Mutating a minibinder against a SUF system Fe-S cluster assembly protein

The starting design was a helical minibinder of 94 residues, set against a bacterial Fe-S cluster assembly protein of the SUF system's NifU family. Nothing described here was made or tested, and all structures and binding effects are computed predictions.

Target sequence: MSNLEHLYQEMILEHNKNPRHFQEVNPHTHYSHGHNPLCGDDYVVTLRVSSNHVIEEIGFKGDGCAISKASGSLMTQKLKGLTVEEALELKDNFISLITTDEEDVDVGKLIVLKGVKKFPVRVKCALLVWRALEDALTETSDSHEITTE

Starting binder sequence: MTYEEIVEELKNAKNVDDFVRLADKVDYQTERGNLSEEEKEELIERTKKRILELKDEGADRRELAKAAFIMYLAVTDDPDSEEFQELIDKLLNN

Folding the sequences together gives this model.
Amino acid sequence: MSNLEHLYQEMILEHNKNPRHFQEVNPHTHYSHGHNPLCGDDYVVTLRVSSNHVIEEIGFKGDGCAISKASGSLMTQKLKGLTVEEALELKDNFISLITTDEEDVDVGKLIVLKGVKKFPVRVKCALLVWRALEDALTETSDSHEITTE
Amino acid sequence: MTYEEIVEELKNAKNVDDFVRLADKVDYQTERGNLSEEEKEELIERTKKRILELKDEGADRRELAKAAFIMYLAVTDDPDSEEFQELIDKLLNN
Repeated sequence: MSNLEHLYQEMILEHNKNPRHFQEVNPHTHYSHGHNPLCGDDYVVTLRVSSNHVIEEIGFKGDGCAISKASGSLMTQKLKGLTVEEALELKDNFISLITTDEEDVDVGKLIVLKGVKKFPVRVKCALLVWRALEDALTETSDSHEITTE
Repeated sequence: MTYEEIVEELKNAKNVDDFVRLADKVDYQTERGNLSEEEKEELIERTKKRILELKDEGADRRELAKAAFIMYLAVTDDPDSEEFQELIDKLLNN
């Protein structure tokens, strides 16, 4: 494992130990519940989106493996303050990073999750909160549940 | 938080937890566009300086590499820069 790959792993562990925005947003305008039946990861993603389509607050809360928790922590850090359009674009870029051979994808520090692409089960763990995000942003009702089967 | 407050916290950072807390504050400022390119460059140089001071004081090199990485990501959002890799080599290979 290269020094850089080792540091990527250390960042994942740090975000698992001290997840950022690890709370439900109250009041929220958008909500989704994600569940991965293969590993039991279970998270709610809540957001408050302004009338100008800016994500003013975002959080996630729940339980899961180190990869899913780190993914939620990093996602919420990157997305706070973005527009919905920017957030969905970043989601698409992140999915491309970990599911394809595309190398020219700007995801910033989310690059630390790049190594999950070698492990299909870990890809599902990394994507769970992002799929919940997409569901929350594309639906207007409060109670959605998605799975990563 | 002002740039001067960030610089003062950086000068007083002593361990990884200090760098993690500072990096979260810096990351917020970077994402908002509140730091000029000159301020970003200065923060990188000050981070290198502080990390090397702590190395000379006997701090654990692996912990310093982690602290450096966390700060570098907060400032640049680019973990693959040649400049960062030179610092990591200096910490871990010397």

The binder's second helix offered mostly polar partners: Asp24 paired with the target's Arg20, Asp27 with its Lys109 and Glu31 with its Lys78. On the fourth helix, Lys66 formed a salt bridge with the target's Glu10, while Phe69 and Leu73 lay against a largely nonpolar patch including the target's Leu7, Tyr8, Met11 and Val112. The following loop and fifth helix completed the interface. Each trial mutated the current lead, the best binder so far, and was compared with it.

Trial 1 grafted Val20 to Ala, Asp24 to His and Ala65 to Gln onto the starting design, loosening its predicted grip. Val20 had rested against the target's Glu14, Asp24 had engaged its Arg20 and Gln77, and Ala65 had grazed its Leu7. The variant could not be placed reliably, so its contacts are unknown, although histidine cannot supply the negative charge that attracts an arginine.

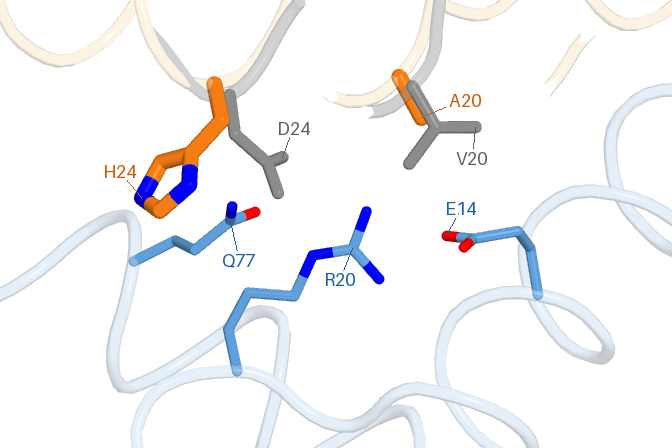
Asp24 to His and Val20 to Ala, overlaid on the earlier pose near the target's Glu14, Arg20 and Gln77, with old side chains gray, new ones orange and target residues blue. Each close-up shows one of several predicted models, with close polar atoms joined by dashes; only those that persist from model to model count as bonds in the text.

In trial 2, for Glu31 to Asn, predicted binding was higher. The glutamate's salt bridge with the target's Lys78 gave way to hydrogen bonds with that lysine and the backbone of the target's Gln77. Unlike a carboxylate, an amide can donate as well as accept hydrogen bonds, which may explain why the shorter, neutral side chain suited this spot. This variant became the current lead.

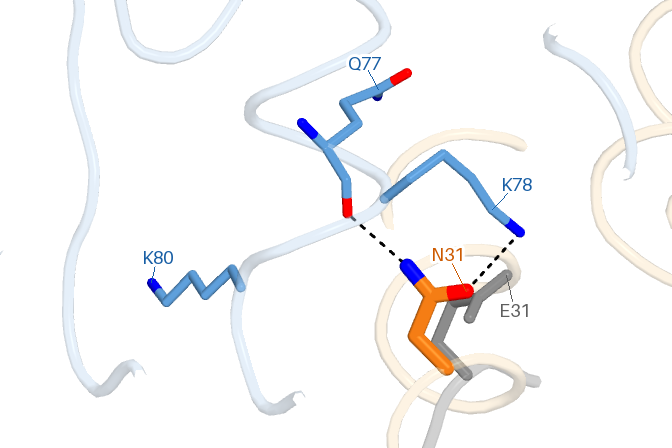
Glu31 to Asn beside the target's Gln77, Lys78 and Lys80.

Trial 3 combined Arg32 to Lys, Phe69 to Ala and Leu92 to Val, a set predicted to be highly detrimental to binding. Phe69 had covered the target's Leu7, Tyr8 and Val112, but alanine reached only Leu7, and the binder's Pro79 also left Tyr8. Lys32 settled against the target's Gly81, and Val92 kept the contact with its Asn3. The space vacated by the ring is a plausible cause, though it was not isolated.

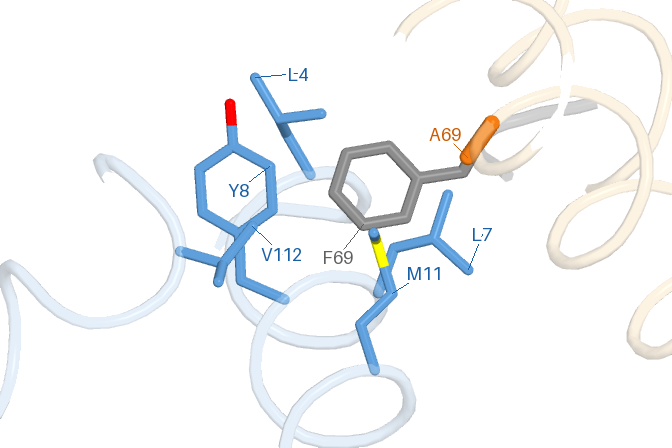
Phe69 to Ala among the target's Leu7, Tyr8, Met11 and Val112.

In trial 4, modelled binding with Val20 to Lys, Ile88 to Tyr and Leu92 to His worsened. Lys20 added a salt bridge with the target's Glu14. On the fifth helix, however, Tyr88 gave up isoleucine's contact with the target's Leu7 and merely brushed its Asn3, while His92 found no lasting partner. The lost packing may have outweighed the new charge pair.

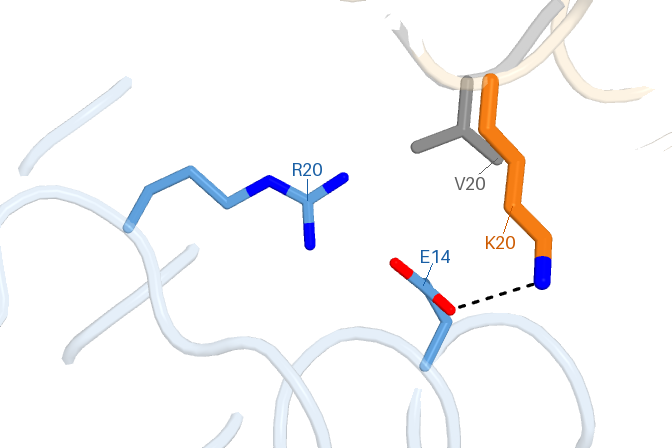
Val20 to Lys near the target's Glu14 and Arg20.

With the current lead as the baseline, Leu73 to Phe in trial 5 sharply lowered predicted affinity. In the lead, the leucine lay against the target's Lys109, whereas the ring also reached its Tyr8, Met11, Ile111 and Val112. These contacts do not explain the loss: touching more of the target was no guarantee of a better design.

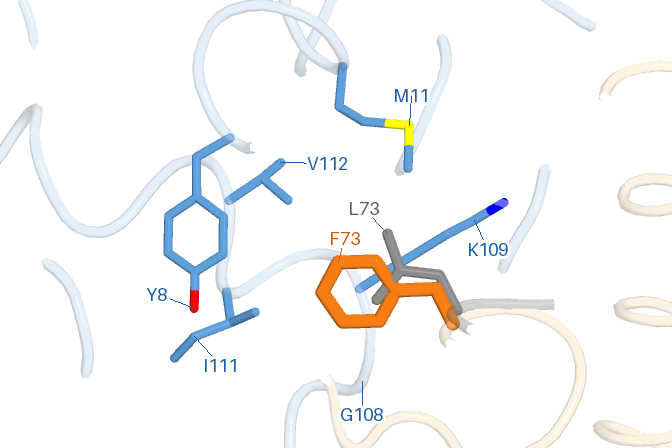
Leu73 to Phe among the target's Tyr8, Met11, Lys109, Ile111 and Val112.

Trial 6 introduced Lys66 to Glu, Asp80 to Asn and Leu92 to Met, and the predicted grip loosened greatly. The salt bridge from Lys66 to the target's Glu10 was replaced by neighbouring negative charges, which probably repelled each other. Asn80 lost a faint contact with the target's Leu4, Met92 only skimmed its Asn3, and the binder's Asn31 no longer bonded to the target's Lys78.

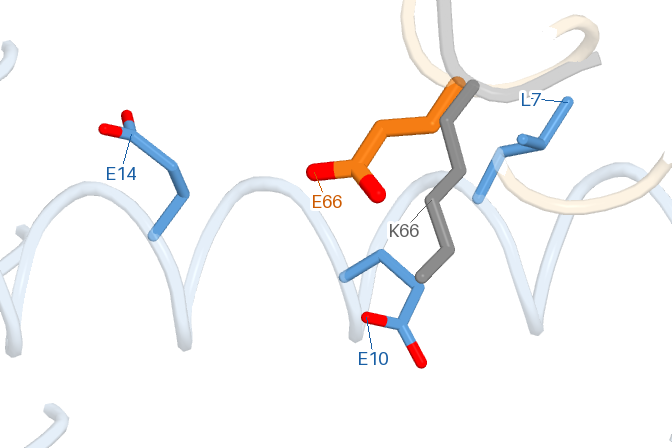
Lys66 to Glu near the target's Leu7, Glu10 and Glu14.

In trial 7, for Asp24 to Asn, Asn31 to Asp and Phe69 to Leu, computed binding was far lower. Together these removed the charge facing the target's Arg20, the amide bonded to its Gln77 backbone, and the ring on its nonpolar patch. No dependable arrangement of the complex emerged, so the loss could not be traced to any one mutation.

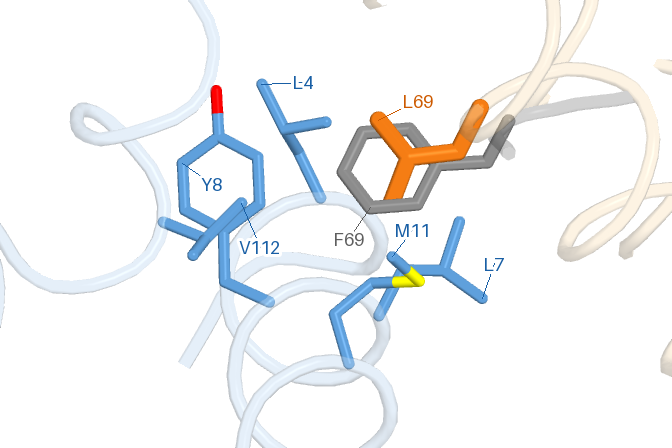
Phe69 to Leu with the target's Leu7, Tyr8, Met11 and Val112.

Trial 8 brought Arg32 to Tyr, Lys66 to Ser and Ile70 to Leu, together predicted to be very detrimental to binding. Ser66 hydrogen bonded to the target's Glu10 but lacked lysine's charge and long packing surface. Tyr32 leaned on the target's Gly81, and Leu70, like isoleucine, scarcely reached its Met11. The binder's Asp77 also came near the target's like-charged Asp106, so poorer electrostatics may have contributed.

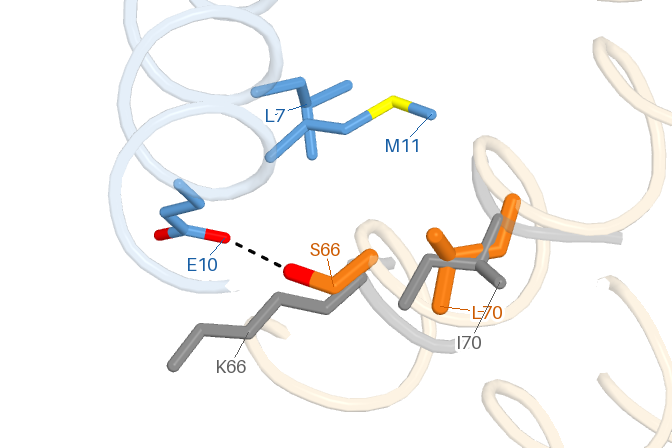
Lys66 to Ser and Ile70 to Leu beside the target's Leu7, Glu10 and Met11.

In trial 9, predicted binding with Asp27 to Glu, Asp80 to Phe and Ile88 to Tyr worsened greatly. Glu27 kept the salt bridge with the target's Lys109 and added packing, Phe80 grazed its Leu4 and Tyr8, and Tyr88 hydrogen bonded to its Asn3 while retaining Leu7. Elsewhere, the binder's Asn31, Phe69 and Pro79 lost the target's Lys78, Val112 and Tyr8, respectively. The larger side chains may have gained local contacts at the expense of the overall fit.

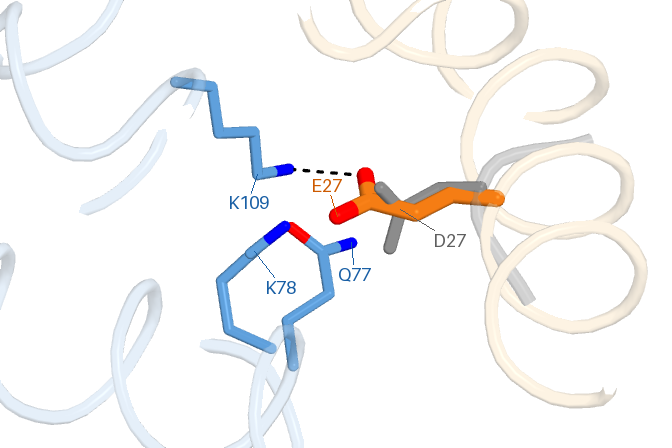
Asp27 to Glu near the target's Gln77, Lys78 and Lys109.

Against the current lead, Ile70 to Phe, Leu73 to Phe and Asp80 to Glu in trial 10 raised predicted affinity. Phe70 lay across the target's Met11 and Glu14, where isoleucine had hardly reached Met11. The longer Glu80 rested on the target's Leu4 and formed a salt bridge with its Lys114. The binder's Phe69 lost the target's Val112, which Phe73 now covered.

Phe73 touched the same residues as in trial 5, where it had fared badly alone. The difference therefore lay with Phe70, Glu80 or both, perhaps because the rings, a helical turn apart, filled the site better together. All three mutations were carried forward.

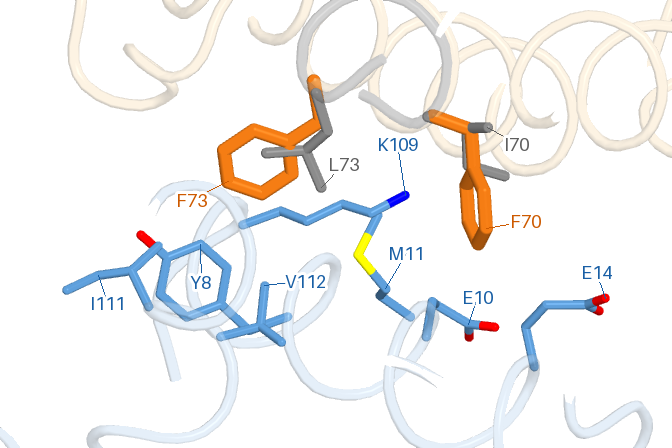
Leu73 to Phe and Ile70 to Phe against the target's Tyr8, Met11, Glu14, Lys109, Ile111 and Val112.

Trial 11 grafted Asp17 to Arg, Val20 to Ile and Ile44 to Ala onto the current lead, improving its predicted grip. Asp17 had had no steady partner, but arginine, long and positive, formed a salt bridge with the target's Glu14. Ile20 kept valine's contact with that glutamate, position 44 stayed clear of the target, and the binder's Phe84 left the target's Leu7. The new charge pair is an appealing explanation, though it was not tested alone. This variant became the current lead.

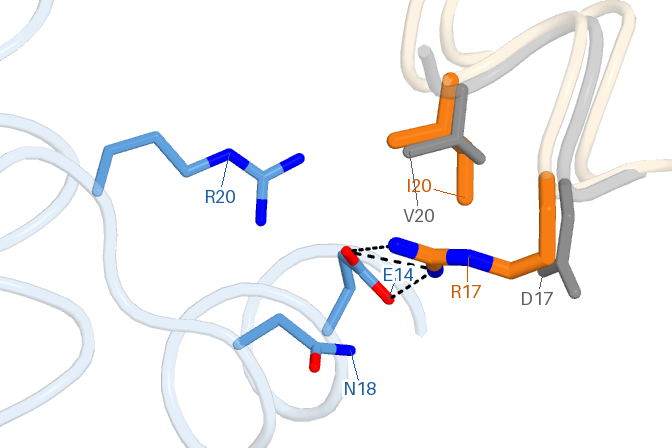
Val20 to Ile and Asp17 to Arg near the target's Glu14, Asn18 and Arg20.

In trial 12, for Arg17 to Glu, Asp24 to Gly and Asp77 to Leu, predicted binding was much lower. None of the new residues held the target steadily. Gone were the salt bridges with its Glu14 and Arg20, the hydrogen bond to its Gln77 and the loop's contact with its Gly108. The binder shifted, plausibly for want of these anchors.

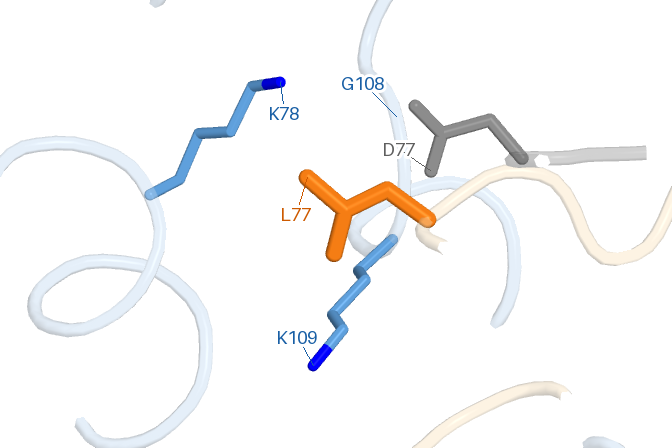
Asp77 to Leu near the target's Lys78, Gly108 and Lys109.

Trial 13 made Asp24 to Gly alone, which was predicted to be detrimental to binding. Without a side chain, position 24 lost the target's Arg20 and Gln77. The binder moved and its Asp27 took over both partners, but its Ile20, Tyr28 and Asn31 lost their hold on the target's Glu14, Lys80 and Lys78. Asp24 thus appeared to keep the second helix in register. The loss was smaller than in trial 12, suggesting that the mutations at 17, 77 or both had added to it there.

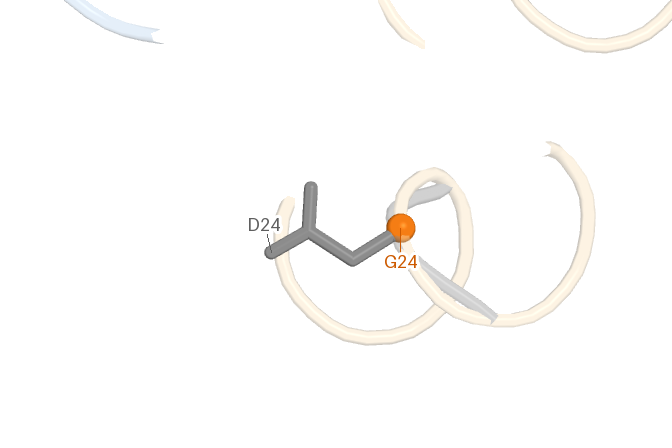
Asp24 to Gly, with the old binder overlaid on the new pose and no target residue close enough to draw.

In trial 14, modelled binding with Ala65 to Ser held about level. Both small side chains only brushed the target's Leu7, and the hydroxyl gained no partner on the target. The binder's Ile88 lost the target's Asn3 and Leu7 at little apparent cost. The current lead was kept.

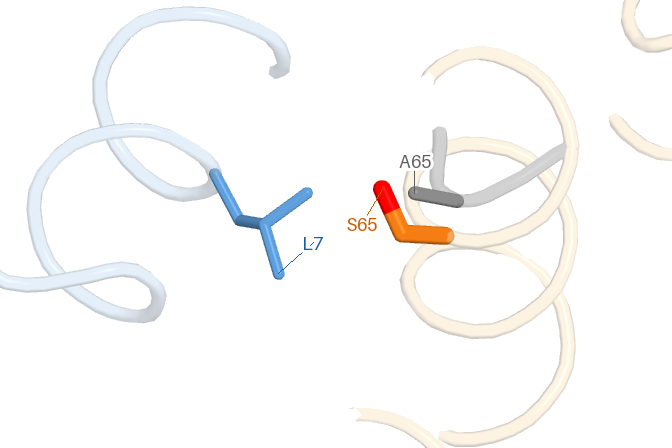
Ala65 to Ser beside the target's Leu7.

Relative to the current lead, Asp24 to Gln, Lys66 to Asn and Asn93 to Gln in trial 15 greatly lowered predicted affinity. Gln24 abandoned the target's Arg20 and Gln77 to hydrogen bond with its Glu14, and the binder's Asp27 again stepped in. Asn66 touched the target's Glu10 without a salt bridge, and Gln93 lost a faint contact with its Asn3. Neutral amides seemed poor substitutes for the charges at 24 and 66.

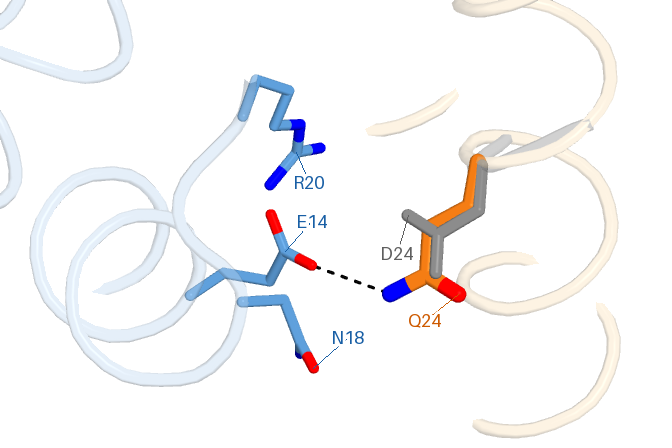
Asp24 to Gln near the target's Glu14, Asn18 and Arg20, with the old binder overlaid on the new pose.

Trial 16 introduced Lys66 to Arg, Phe69 to Tyr and Phe70 to Arg, and the predicted grip loosened markedly. Arg66 preserved the salt bridge with the target's Glu10, but Tyr69 lost its Tyr8, and Arg70 kept its Met11 while losing Glu14. The binder shifted, drawing its Asp24 away from the target's Arg20 and toward the like-charged Glu14. Polar groups may have fitted poorly where phenylalanines had covered the nonpolar patch.

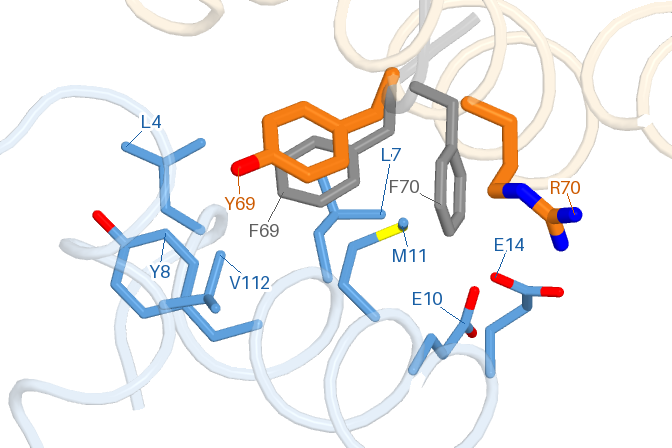
Phe69 to Tyr and Phe70 to Arg among the target's Leu7, Tyr8, Glu10, Met11 and Glu14.

In trial 17, for Ile20 to Trp, Asp77 to Tyr and Pro79 to Leu, computed binding was far lower. Trp20 still met the target's Glu14 and Leu79 its Leu4, but Tyr77 lost its Gly108. Despite new contacts along the second helix, the binder's Lys66 lost its salt bridge with the target's Glu10, and Phe70 left the target's Glu14. Crowding by the tryptophan or a reshaped loop could have been responsible.

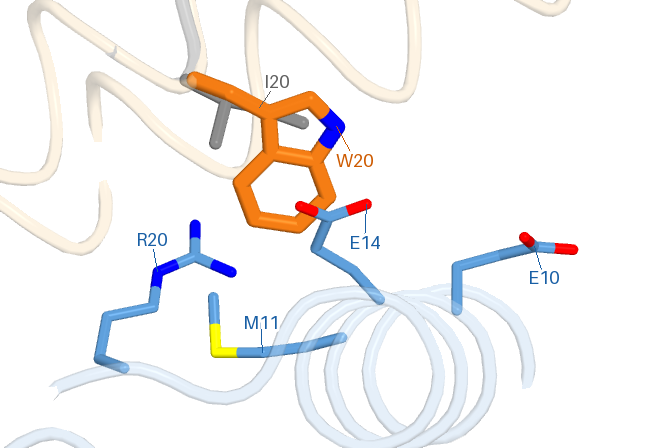
Ile20 to Trp near the target's Glu10, Met11, Glu14 and Arg20.

Trial 18 combined Arg17 to Thr, Asp24 to Gln and Asp77 to Thr, a set predicted to be strongly detrimental to binding. The short, neutral threonines lost the target's Glu14 and Gly108, respectively, and Gln24 again turned from the target's Arg20 to its Glu14. The binder shifted much as in trial 13, consistent with an anchoring role for Asp24.

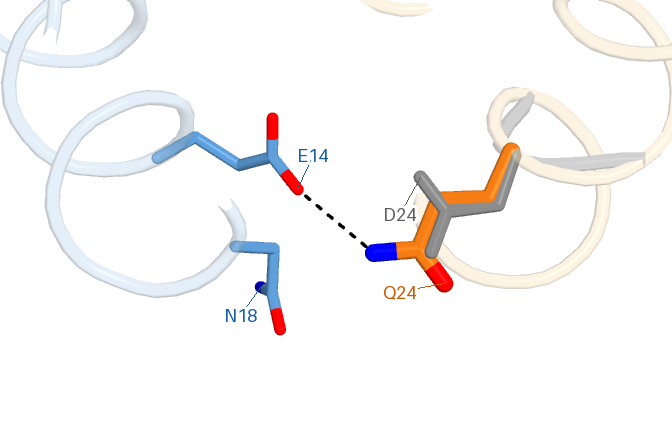
Asp24 to Gln near the target's Glu14 and Asn18, with the old binder overlaid on the new pose.

The best design overall was that of trial 11, which ranked far above the start in predicted binding and had a confidently modelled interface. It carried Asp17 to Arg, Val20 to Ile, Glu31 to Asn, Ile44 to Ala, Ile70 to Phe, Leu73 to Phe and Asp80 to Glu.

Final binder sequence: MTYEEIVEELKNAKNVRDFIRLADKVDYQTNRGNLSEEEKEELAERTKKRILELKDEGADRRELAKAAFFMYFAVTDDPESEEFQELIDKLLNN

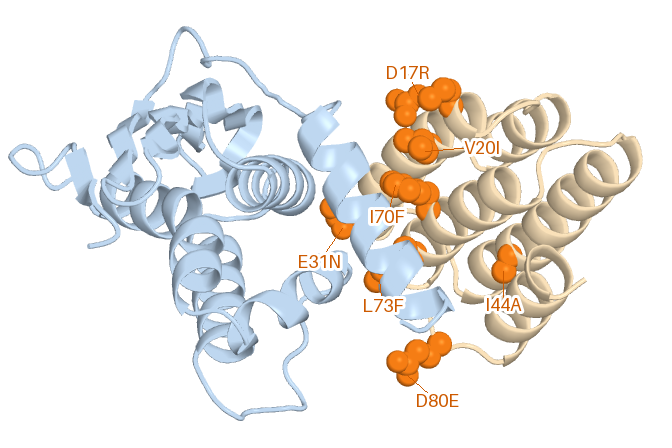
The final complex, with the target pale blue, the binder pale orange and side chains that differ from the start as orange spheres.

For this target, the predictions favored a nonpolar centre bordered by matched polar groups. In the centre, phenylalanines at binder positions 69, 70 and 73 covered the target's Leu7, Tyr8, Met11, Ile111 and Val112, although Phe73 appeared in an improved design only alongside Phe70 and Glu80. Around them, the binder's Arg17 and Lys66 faced the target's Glu14 and Glu10, and its Asp24 and Asp27 faced the target's Arg20 and Lys109. Single mutations gave the firmest support to aspartate at 24 and a neutral amide at 31, beside the target's Gln77 and Lys78.

The favored binder also kept a medium aliphatic side chain at 20, Asp77 and Pro79 in the loop, and Ile88 and Leu92 against the target's first helix. The predictions argued against removing the charge at 24 or 66, shrinking the ring at 69, adding polar groups at 69 and 70, and placing bulky aromatics at 20, 77 or 88. Apart from position 24, these cautions rest on combined mutations and are correspondingly less certain.